# Designing an antibody Fv against a Vagococcus fluvialis cyclic nucleotide-binding domain-containing protein

Target: MKKTMYSASKWKLEKNIPGITKDILKESFVFNFKNGEFITKEMDELTYLFIILEGRAKVIATQDNSKRIILQFLRTEDLIGDLTIIEAEETIKDVISMGDTVCLGIPIDIFEIMF

Starting Fv, numbered sequentially along each chain: VH: QVQLVQSGAEVKKPGSSVKVSCKASGGSISKFRISWVRQAPGQGLEWMGWIYRLHDFANYAQKFQGRVIITADESSNTAYMELNSLKSEDTAVYYCAKLVRRPEKKLGLLLGYGFDIWGQGTMVTVSS VL: DIVLTQTPLSLPVSLGDQASISCRSSQSEDDDDDPPDLHWYLQKPGQSPKLLIYKVSNRFSGVPDRFSGSGSGTDFTLKISRVEAEDLGVYFCSQFSLDNVITFGAGTKLELK

Computed backbone of the complex, before any changes:
Amino acid sequence: MKKTMYSASKWKLEKNIPGITKDILKESFVFNFKNGEFITKEMDELTYLFIILEGRAKVIATQDNSKRIILQFLRTEDLIGDLTIIEAEETIKDVISMGDTVCLGIPIDIFEIMF
Amino acid sequence: QVQLVQSGAEVKKPGSSVKVSCKASGGSISKFRISWVRQAPGQGLEWMGWIYRLHDFANYAQKFQGRVIITADESSNTAYMELNSLKSEDTAVYYCAKLVRRPEKKLGLLLGYGFDIWGQGTMVTVSS
Amino acid sequence: DIVLTQTPLSLPVSLGDQASISCRSSQSEDDDDDPPDLHWYLQKPGQSPKLLIYKVSNRFSGVPDRFSGSGSGTDFTLKISRVEAEDLGVYFCSQFSLDNVITFGAGTKLELK
């Protein structure tokens, strides 16, 4: 996984993603995940709201018998971590990159200062 | 209220390194972007880079890439700037400064105010 | 990188004069909904810089109302309606770009005639 600051000279996201302002982008990072890397892990605290810019991911759940199943496939413009932020789910899920995946990561502490 | 207190003046020889400290009080160093800005005698301000410890990220001005290392230690609430391979041109006052963020009532708007809190400055003199 | 050009570099005044300092940015980041992160600082002799104006036109806490900022596009101005002795020093504009780079103008020295 490689993390860089958002760069307007490389990306033009302020007009393409509803609710994403220049001020939010100045706080945000671009993440590059290799195939099979975790974007989020169930055991970790949520640090970013992720938006898939390029590529795909899969959402994995661990069942009571320790078996893992695929709950969902994600693609461009899908969100990761939004359900945890709005408290629709108690814990984050394992989300794994399928091929090379590029995400915008918005630090969730921005949302704390808005209230 | 956040305050930034820097380490004392230093005299260095060319080719050596310097590490300046910036201790925060009134707030956690990990929750701010701490920048380093220098000012050569009689000259203007020059941004060197920042650290955002909460996100384990440091960003450097192109001019200083490869020579500067900016770090932070949460346990001592202190940021550091290390400048390597010193030259006489590196003689300057070095400031640490806190980047201000303030939310607006509108959803998704975050105002950047620049540097609201500055350390007192640390004179670094590079001479033979 | 954005380059900020300040004019004049030296501004001799008498106390009570109006003063006007220009800052020109090499690139516009102006937006109809969101002003650029263009800020003004005052540095008095022997002191650290102090924030005066943020986001083009907003006075920072404790800054007297004789200071005002304006501008759009690439052209920005700091005005002092009636210069007082405490206003003497070097004024810097600064911009925080969408590429997360911070730049400063070369400074304008406000000094007595």
């Amino acid at each position: 996984m490689k993390k860089t600051m958002y760069s307007a000279s490389k990306w033009k996201l302020e007009k393409n993603i509803p609710g994403i302002t220049k001020d939010i982008l100045k706080e945000s990072f671009v993440f590059n995940f290799k195939n099979g890397e975790f974007i989020t892990k169930e055991m970790d605290e949520l640090t970013y709201l992720f938006i898939i810019l390029e590529g795909r991911a899969k959402v994995i759940a661990t069942q009571d018998n320790s078996k893992r199943i695929i709950l969902q496939f994600l693609r461009t413009e899908d969100l990761i971590g939004d359900l945890t932020i709005i408290e629709a789910e108690e814990t984050i899920k394992d989300v794994i990159s399928m091929g090379d995946t590029v995400c915008l990561g918005i630090p969730i502490d921005i949302f704390e200062i808005m209230f | 209220q956040v305050q930034l207190v820097q380490s004392g003046a230093e005299v260095k020889k060319p080719g050596s390194s310097v590490k300046v400290s910036c201790k925060a009080s009134g707030g956690s160093i990990s929750k701010f972007r701490i920048s380093w800005v220098r000012q050569a005698p009689g000259q203007g301000l020059e941004w060197m880079g920042w650290i955002y410890r909460l996100h384990d990220f440091a960003n450097y001005a192109q001019k200083f890439q490869g020579r500067v290392i900016i770090t932070a230690d949460e346990s001592s609430n202190t940021a550091y700037m290390e400048l390597n391979s010193l030259k006489s041109e590196d003689t300057a006052v070095y400031y640490c400064a806190k980047l201000v963020r303030r939310p607006e009532k509108k959803l998704g708007l975050l105002l950047g105010y620049g540097f609201d809190i500055w350390g007192q400055g640390t004179m670094v003199t590079v001479s033979s | 990188d954005i380059v900020l050009t300040q004019t004049p570099l030296s501004l001799p005044v008498s106390l009570g004069d109006q003063a006007s300092i220009s800052c020109r940015s090499s690139q516009s980041e102006d937006d109809d909904d969101d002003p650029p992160d263009l800020h003004w600082y005052l540095q008095k002799p022997g002191q650290s810089p102090k924030l005066l104006i943020y986001k083009v036109s907003n006075r920072f806490s404790g800054v007297p109302d004789r200071f005002s900022g304006s501008g759009s596009g690439t052209d920005f101005t700091l005005k002092i309606s009636r210069v007082e002795a405490e206003d003497l020093g070097v004024y810097f504009c600064s911009q925080f770009s969408l590429d997360n780079v911070i730049t400063f103008g070369a400074g304008t020295k406000l000094e007595l005639k």

All structures and effects here are computed predictions, with no experimental confirmation.

## Trial 1

Q: If we make heavy-chain L109Y and L110R, do we lose affinity?

A: Yes, predicted affinity falls. In CDR-H3, L109 has no stable target contact and L110 only grazes target I110. The variant cannot be placed reliably, leaving the cause unclear.

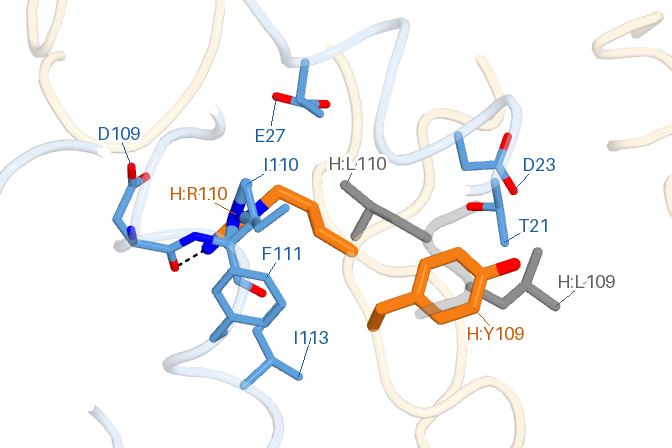
Heavy-chain L109Y and L110R near target D109, I110 and F111, with old side chains gray, new ones orange and target residues blue. Only one of the repeated predictions is pictured each time, with dashes for its possible hydrogen bonds; the text counts only contacts that most of the models share.

## Trial 2

Q: What is the effect of heavy-chain P103V on binding?

A: Neutral: predicted binding hardly changes. Unlike the proline, this CDR-H3 valine rests against target I113 and M114, but the added hydrophobic contact brings no clear benefit. The proline stays.

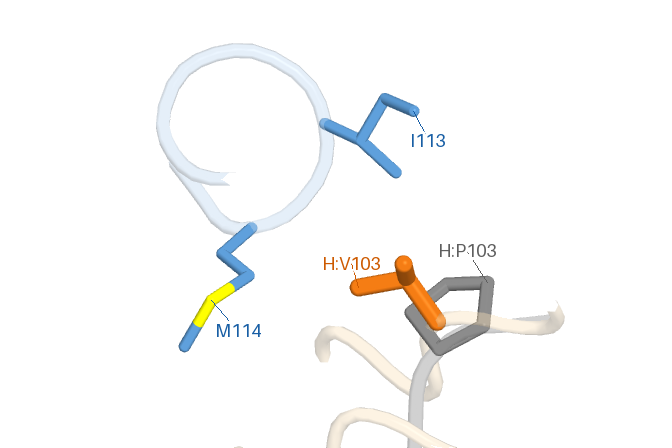
Heavy-chain P103V with target I113 and M114.

## Trial 3

Q: Is binding lost with light-chain N100Y?

A: Yes, predicted binding declines. The CDR-L3 asparagine lies against target M5 and hydrogen-bonds to the target's Y6 backbone. The variant has no dependable placement; tyrosine may fit poorly where a small amide serves.

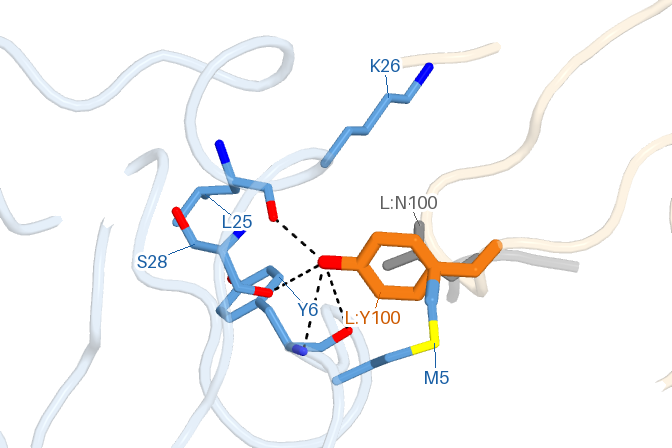
Light-chain N100Y near target M5, Y6 and K26.

## Trial 4

Q: Would heavy-chain L107K and L111F with light-chain S97D disrupt binding?

A: No, they enhance predicted binding, and all enter the working design. The contacts do not explain why. Before and after, heavy-chain 107 has no stable partner, heavy-chain 111 grazes target D23, and light-chain 97 grazes target K26.

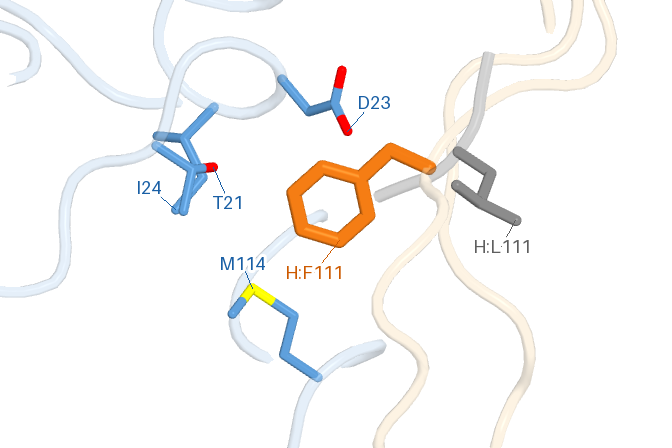
Heavy-chain L111F near target D23 and I24.

## Trial 5

Q: Is my colleague right that heavy-chain Y52S and R101K with light-chain E29D bind more poorly than the working design?

A: Yes, predicted binding is far poorer, and the variant's placement is uncertain. Beforehand, heavy-chain R101 forms a salt bridge with target E27, light-chain E29 forms one with target K26, and heavy-chain Y52 skims target E27 and D109. Keeping the charges may not preserve the reach these bridges need, though no replacement is tested alone.

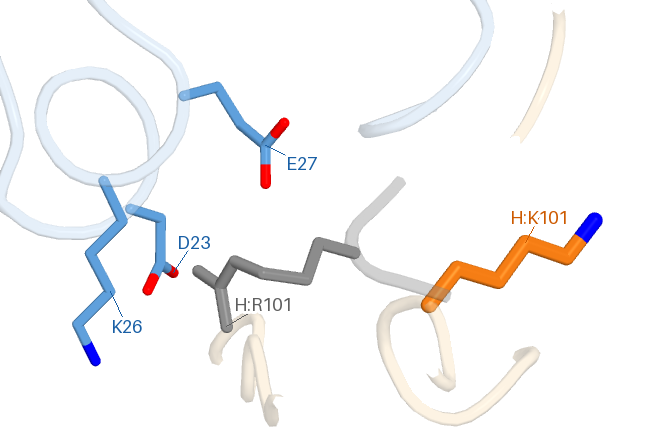
Heavy-chain R101K near target D23, K26 and E27.

## Trial 6

Q: If we make heavy-chain Y113H and light-chain F96W, do we lose affinity?

A: No, the prediction is a gain, and both are kept. In CDR-L3, W96 retains the backbone hydrogen bond to target K26 and now also leans against it, plausibly because a larger ring suits lysine's long hydrocarbon stem. Heavy-chain 113 has no stable contact either way, but heavy-chain Y52 and H55 gain hydrogen bonds to target D109. The credit cannot be divided.

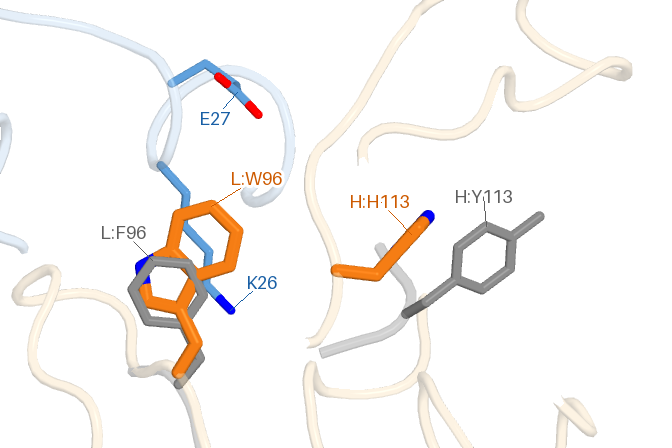
Light-chain F96W and heavy-chain Y113H with target K26 and E27.

## Trial 7

Q: How does heavy-chain L110I with light-chain D99Y and N100D affect binding?

A: Very unfavourably: predicted binding suffers badly, and no reliable complex emerges. Heavy-chain L110 normally pairs backbones with target I110 and touches target M114. Light-chain D99 and N100 hydrogen-bond along target Y6 to S9, a polar network that the replacements may upset.

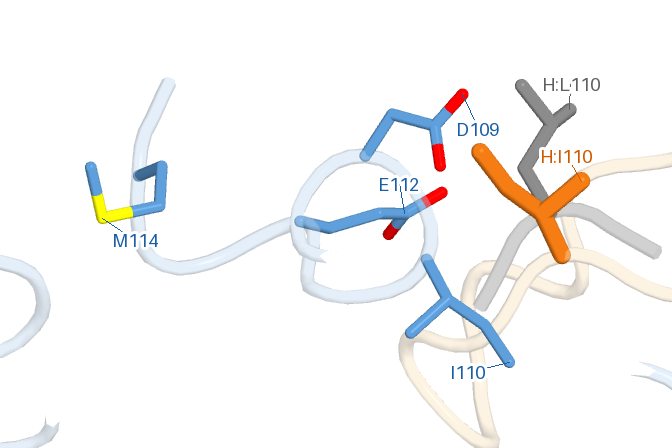
Heavy-chain L110I near target I110, E112 and M114.

## Trial 8

Q: Is binding lost with heavy-chain R33W and L110F?

A: Yes, predicted binding declines sharply. In CDR-H1, neutral tryptophan trades arginine's salt bridge with target E27 for contact with target M5. Heavy-chain F110 loses both the backbone bond to target I110 and the contact with target M114. Either change could be responsible.

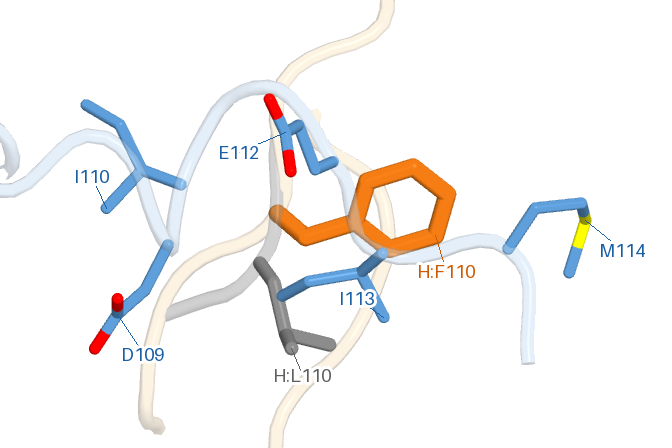
Heavy-chain L110F near target I110 and M114.

## Trial 9

Q: Would heavy-chain L110I and F115L with light-chain D30G disrupt binding?

A: No, predicted binding improves, and all join the working design. Heavy-chain I110 keeps the backbone bond to target I110 while shifting its contact from target M114 to E112, and heavy-chain L109 gains contact with target I110. Heavy-chain 115 lacks stable contacts, and light-chain 30 remains peripheral. Since L110I is tolerated here, the light-chain replacements are the likelier problem in trial 7.

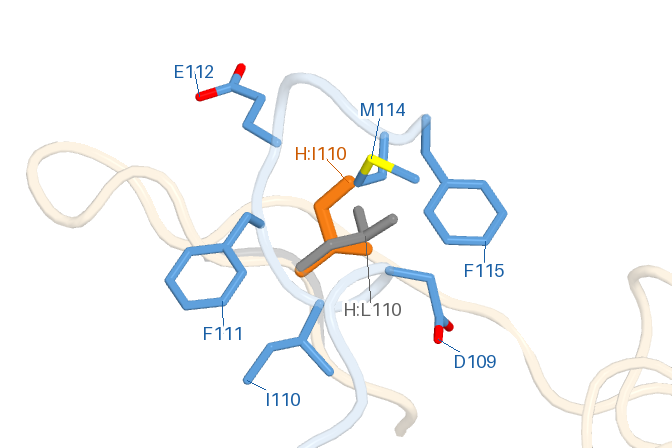
Heavy-chain L110I with target I110, E112 and M114.

## Trial 10

Q: My colleague expects heavy-chain D56E, F57E and L109R to weaken binding. Is that so?

A: Yes, the prediction agrees. In CDR-H2, F57 covers target K3, T4, M5 and F29, whereas glutamate keeps only F29. Position 56 loses a faint contact with target K3. Arginine at 109 gives up leucine's contacts with target I24, I110 and F111. Charged side chains probably suit these largely nonpolar patches poorly.

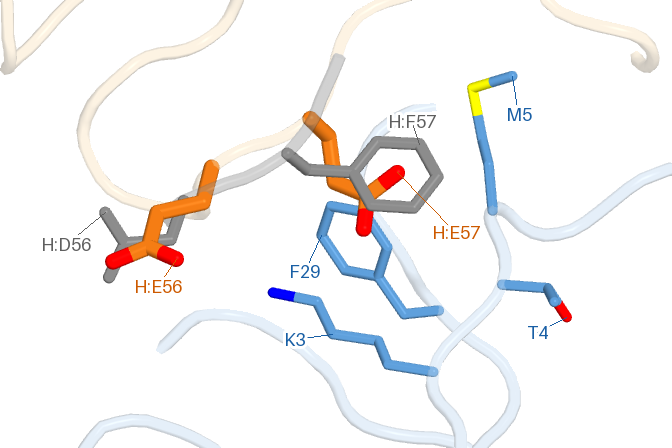
Heavy-chain D56E and F57E with target K3, T4, M5 and F29.

## Trial 11

Q: If we make heavy-chain D56Q and I110G with light-chain D97A, do we lose affinity?

A: Yes, predicted affinity falls steeply. Heavy-chain G110 loses the backbone bond to target I110 and the contact with target E112, perhaps because glycine loosens the loop. Heavy-chain 56 and light-chain 97 touch little before or after, though their share is unknown.

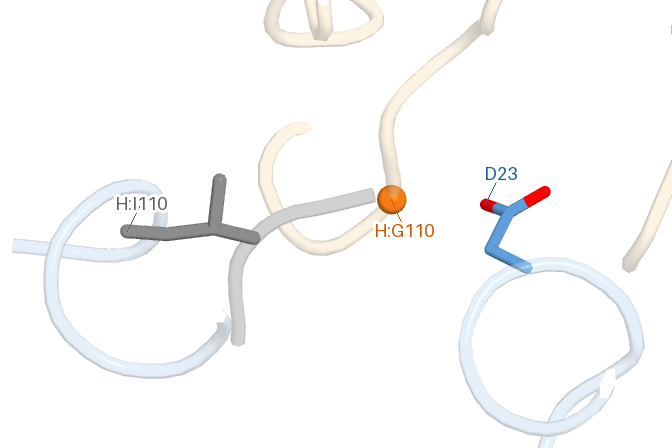
Heavy-chain I110G near target D23, with the old binder overlaid on the new pose.

## Trial 12

Q: What does heavy-chain F111W do to binding?

A: It is unfavourable: predicted binding suffers. Phenylalanine sits against target D23, I24 and E27; tryptophan exchanges E27 for target I110. Neighbouring heavy-chain L109 loses target I110 and F111, suggesting that the larger ring crowds it out.

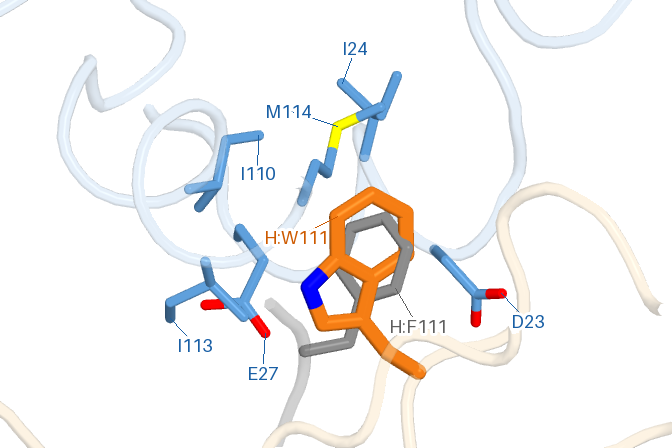
Heavy-chain F111W with target D23, I24, E27 and I110.

## Trial 13

Q: Is binding lost with heavy-chain L54K and L109K plus light-chain D99V?

A: Yes, predicted binding drops greatly. Heavy-chain K54 turns a simple contact with target D109 into a salt bridge, but heavy-chain Y52 and H55 lose their hydrogen bonds there. Heavy-chain K109 abandons leucine's hydrophobic contacts. Light-chain V99 touches target A8 and S9 but cannot reproduce aspartate's hydrogen bonds. Together, the losses apparently outweigh the new bridge.

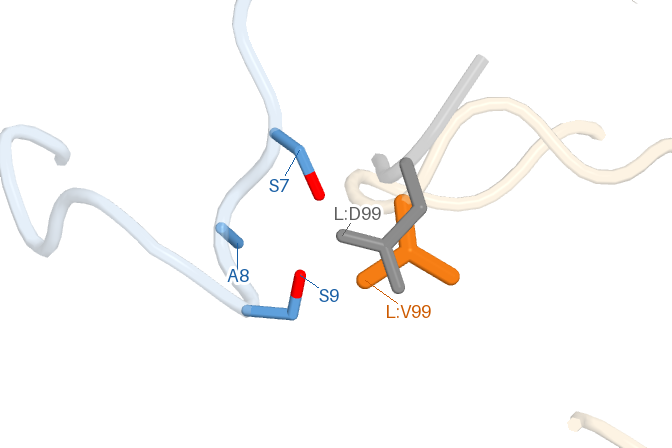
Light-chain D99V with target S7, A8 and S9.

## Trial 14

Q: Would heavy-chain F57V disrupt binding?

A: No, it enhances predicted binding and enters the working design. Valine still covers target K3, T4, M5 and F29. Heavy-chain Y52 now meets target F29, and heavy-chain R33 bonds to the target's K26 backbone, although hydrogen bonds to target D109 disappear. A smaller side chain that stays hydrophobic, unlike glutamate, may let its neighbours settle closer.

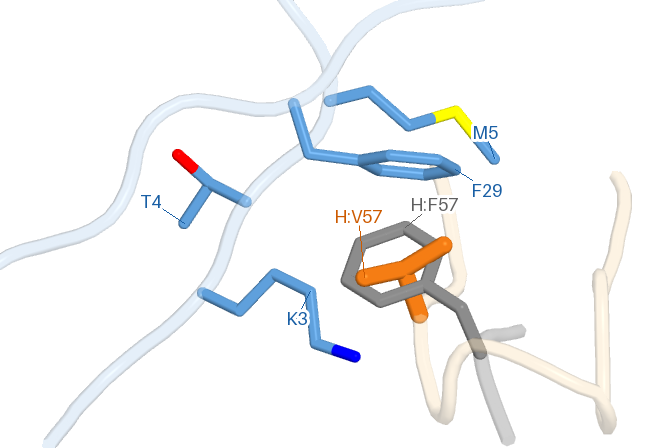
Heavy-chain F57V with target K3, T4, M5 and F29.

## Trial 15

Q: Do heavy-chain Y52N, R53L and L99Q bind more poorly than the working design, as my colleague thinks?

A: Yes, the prediction supports your colleague. Asparagine only brushes target F29, where tyrosine rests its ring. Position 53 has no stable contact either way, and Q99 gains just a faint one with target E27. Losing the aromatic contact is a plausible cause, though it is not isolated.

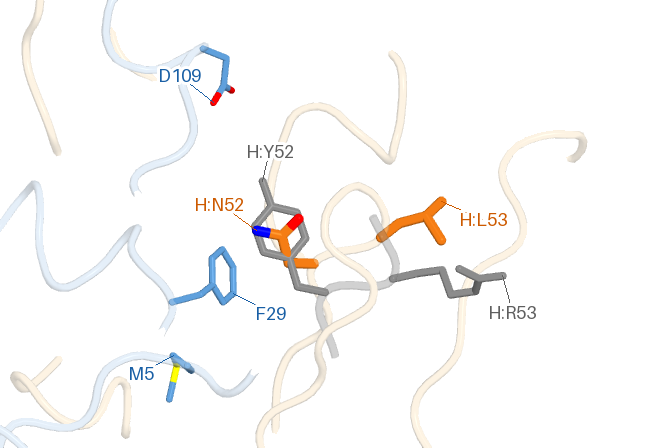
Heavy-chain Y52N and R53L near target M5, F29 and D109.

## Trial 16

Q: If we make heavy-chain G108H, do we lose affinity?

A: No, predicted affinity is about the same. Glycine skims target I110, F111 and E112, while histidine pairs backbones with target E112. Light-chain D34 and D37 lose close contact with target K22 and K26, respectively, possibly offsetting that bond. The glycine stays.

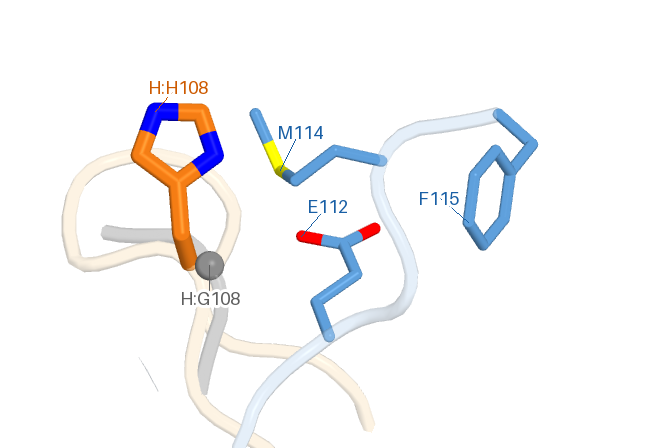
Heavy-chain G108H with target E112, M114 and F115.

## What this target wants

The best design comes from trial 14, with a confidently modelled interface and predicted binding far better than at the start. It carries heavy-chain F57V, L107K, L110I, L111F, Y113H and F115L, and light-chain D30G, F96W and S97D.

Final sequence: VH: QVQLVQSGAEVKKPGSSVKVSCKASGGSISKFRISWVRQAPGQGLEWMGWIYRLHDVANYAQKFQGRVIITADESSNTAYMELNSLKSEDTAVYYCAKLVRRPEKKKGLIFGHGLDIWGQGTMVTVSS VL: DIVLTQTPLSLPVSLGDQASISCRSSQSEGDDDDPPDLHWYLQKPGQSPKLLIYKVSNRFSGVPDRFSGSGSGTDFTLKISRVEAEDLGVYFCSQWDLDNVITFGAGTKLELK

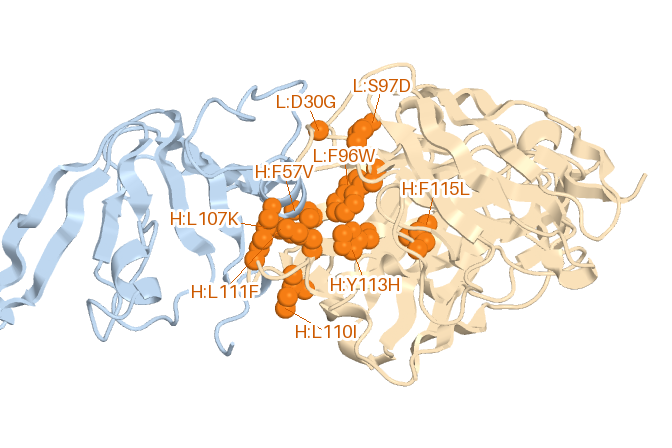
The final complex, with the target pale blue, the binder pale orange and side chains that differ from the start as orange spheres.

Around the target's K22 to E27 helix, the predictions favour complementary charges: heavy-chain R33 and R101 for E27, light-chain K55 for D23, and light-chain D34 and D37 for K22 and K26. Light-chain W96 adds a ring against target K26.

At target M5 and F29, they favour a compact hydrophobic residue at heavy-chain 57, alongside W50, Y52 and H55. Near target I24 and I110, they favour leucine, isoleucine and phenylalanine at heavy-chain 109, 110 and 111. Target Y6 to S9 calls for the small hydrogen-bonding side chains of light-chain D99 and N100.

The clearest things to avoid, each tested alone, are tyrosine at light-chain 100 and tryptophan at heavy-chain 111. Combined replacements also caution against charge at heavy-chain 57 or 109, a small residue at heavy-chain 52, glycine or much bulk at heavy-chain 110, and changes to light-chain D99 or the arginines facing target E27. An extra contact alone does not ensure better predicted binding.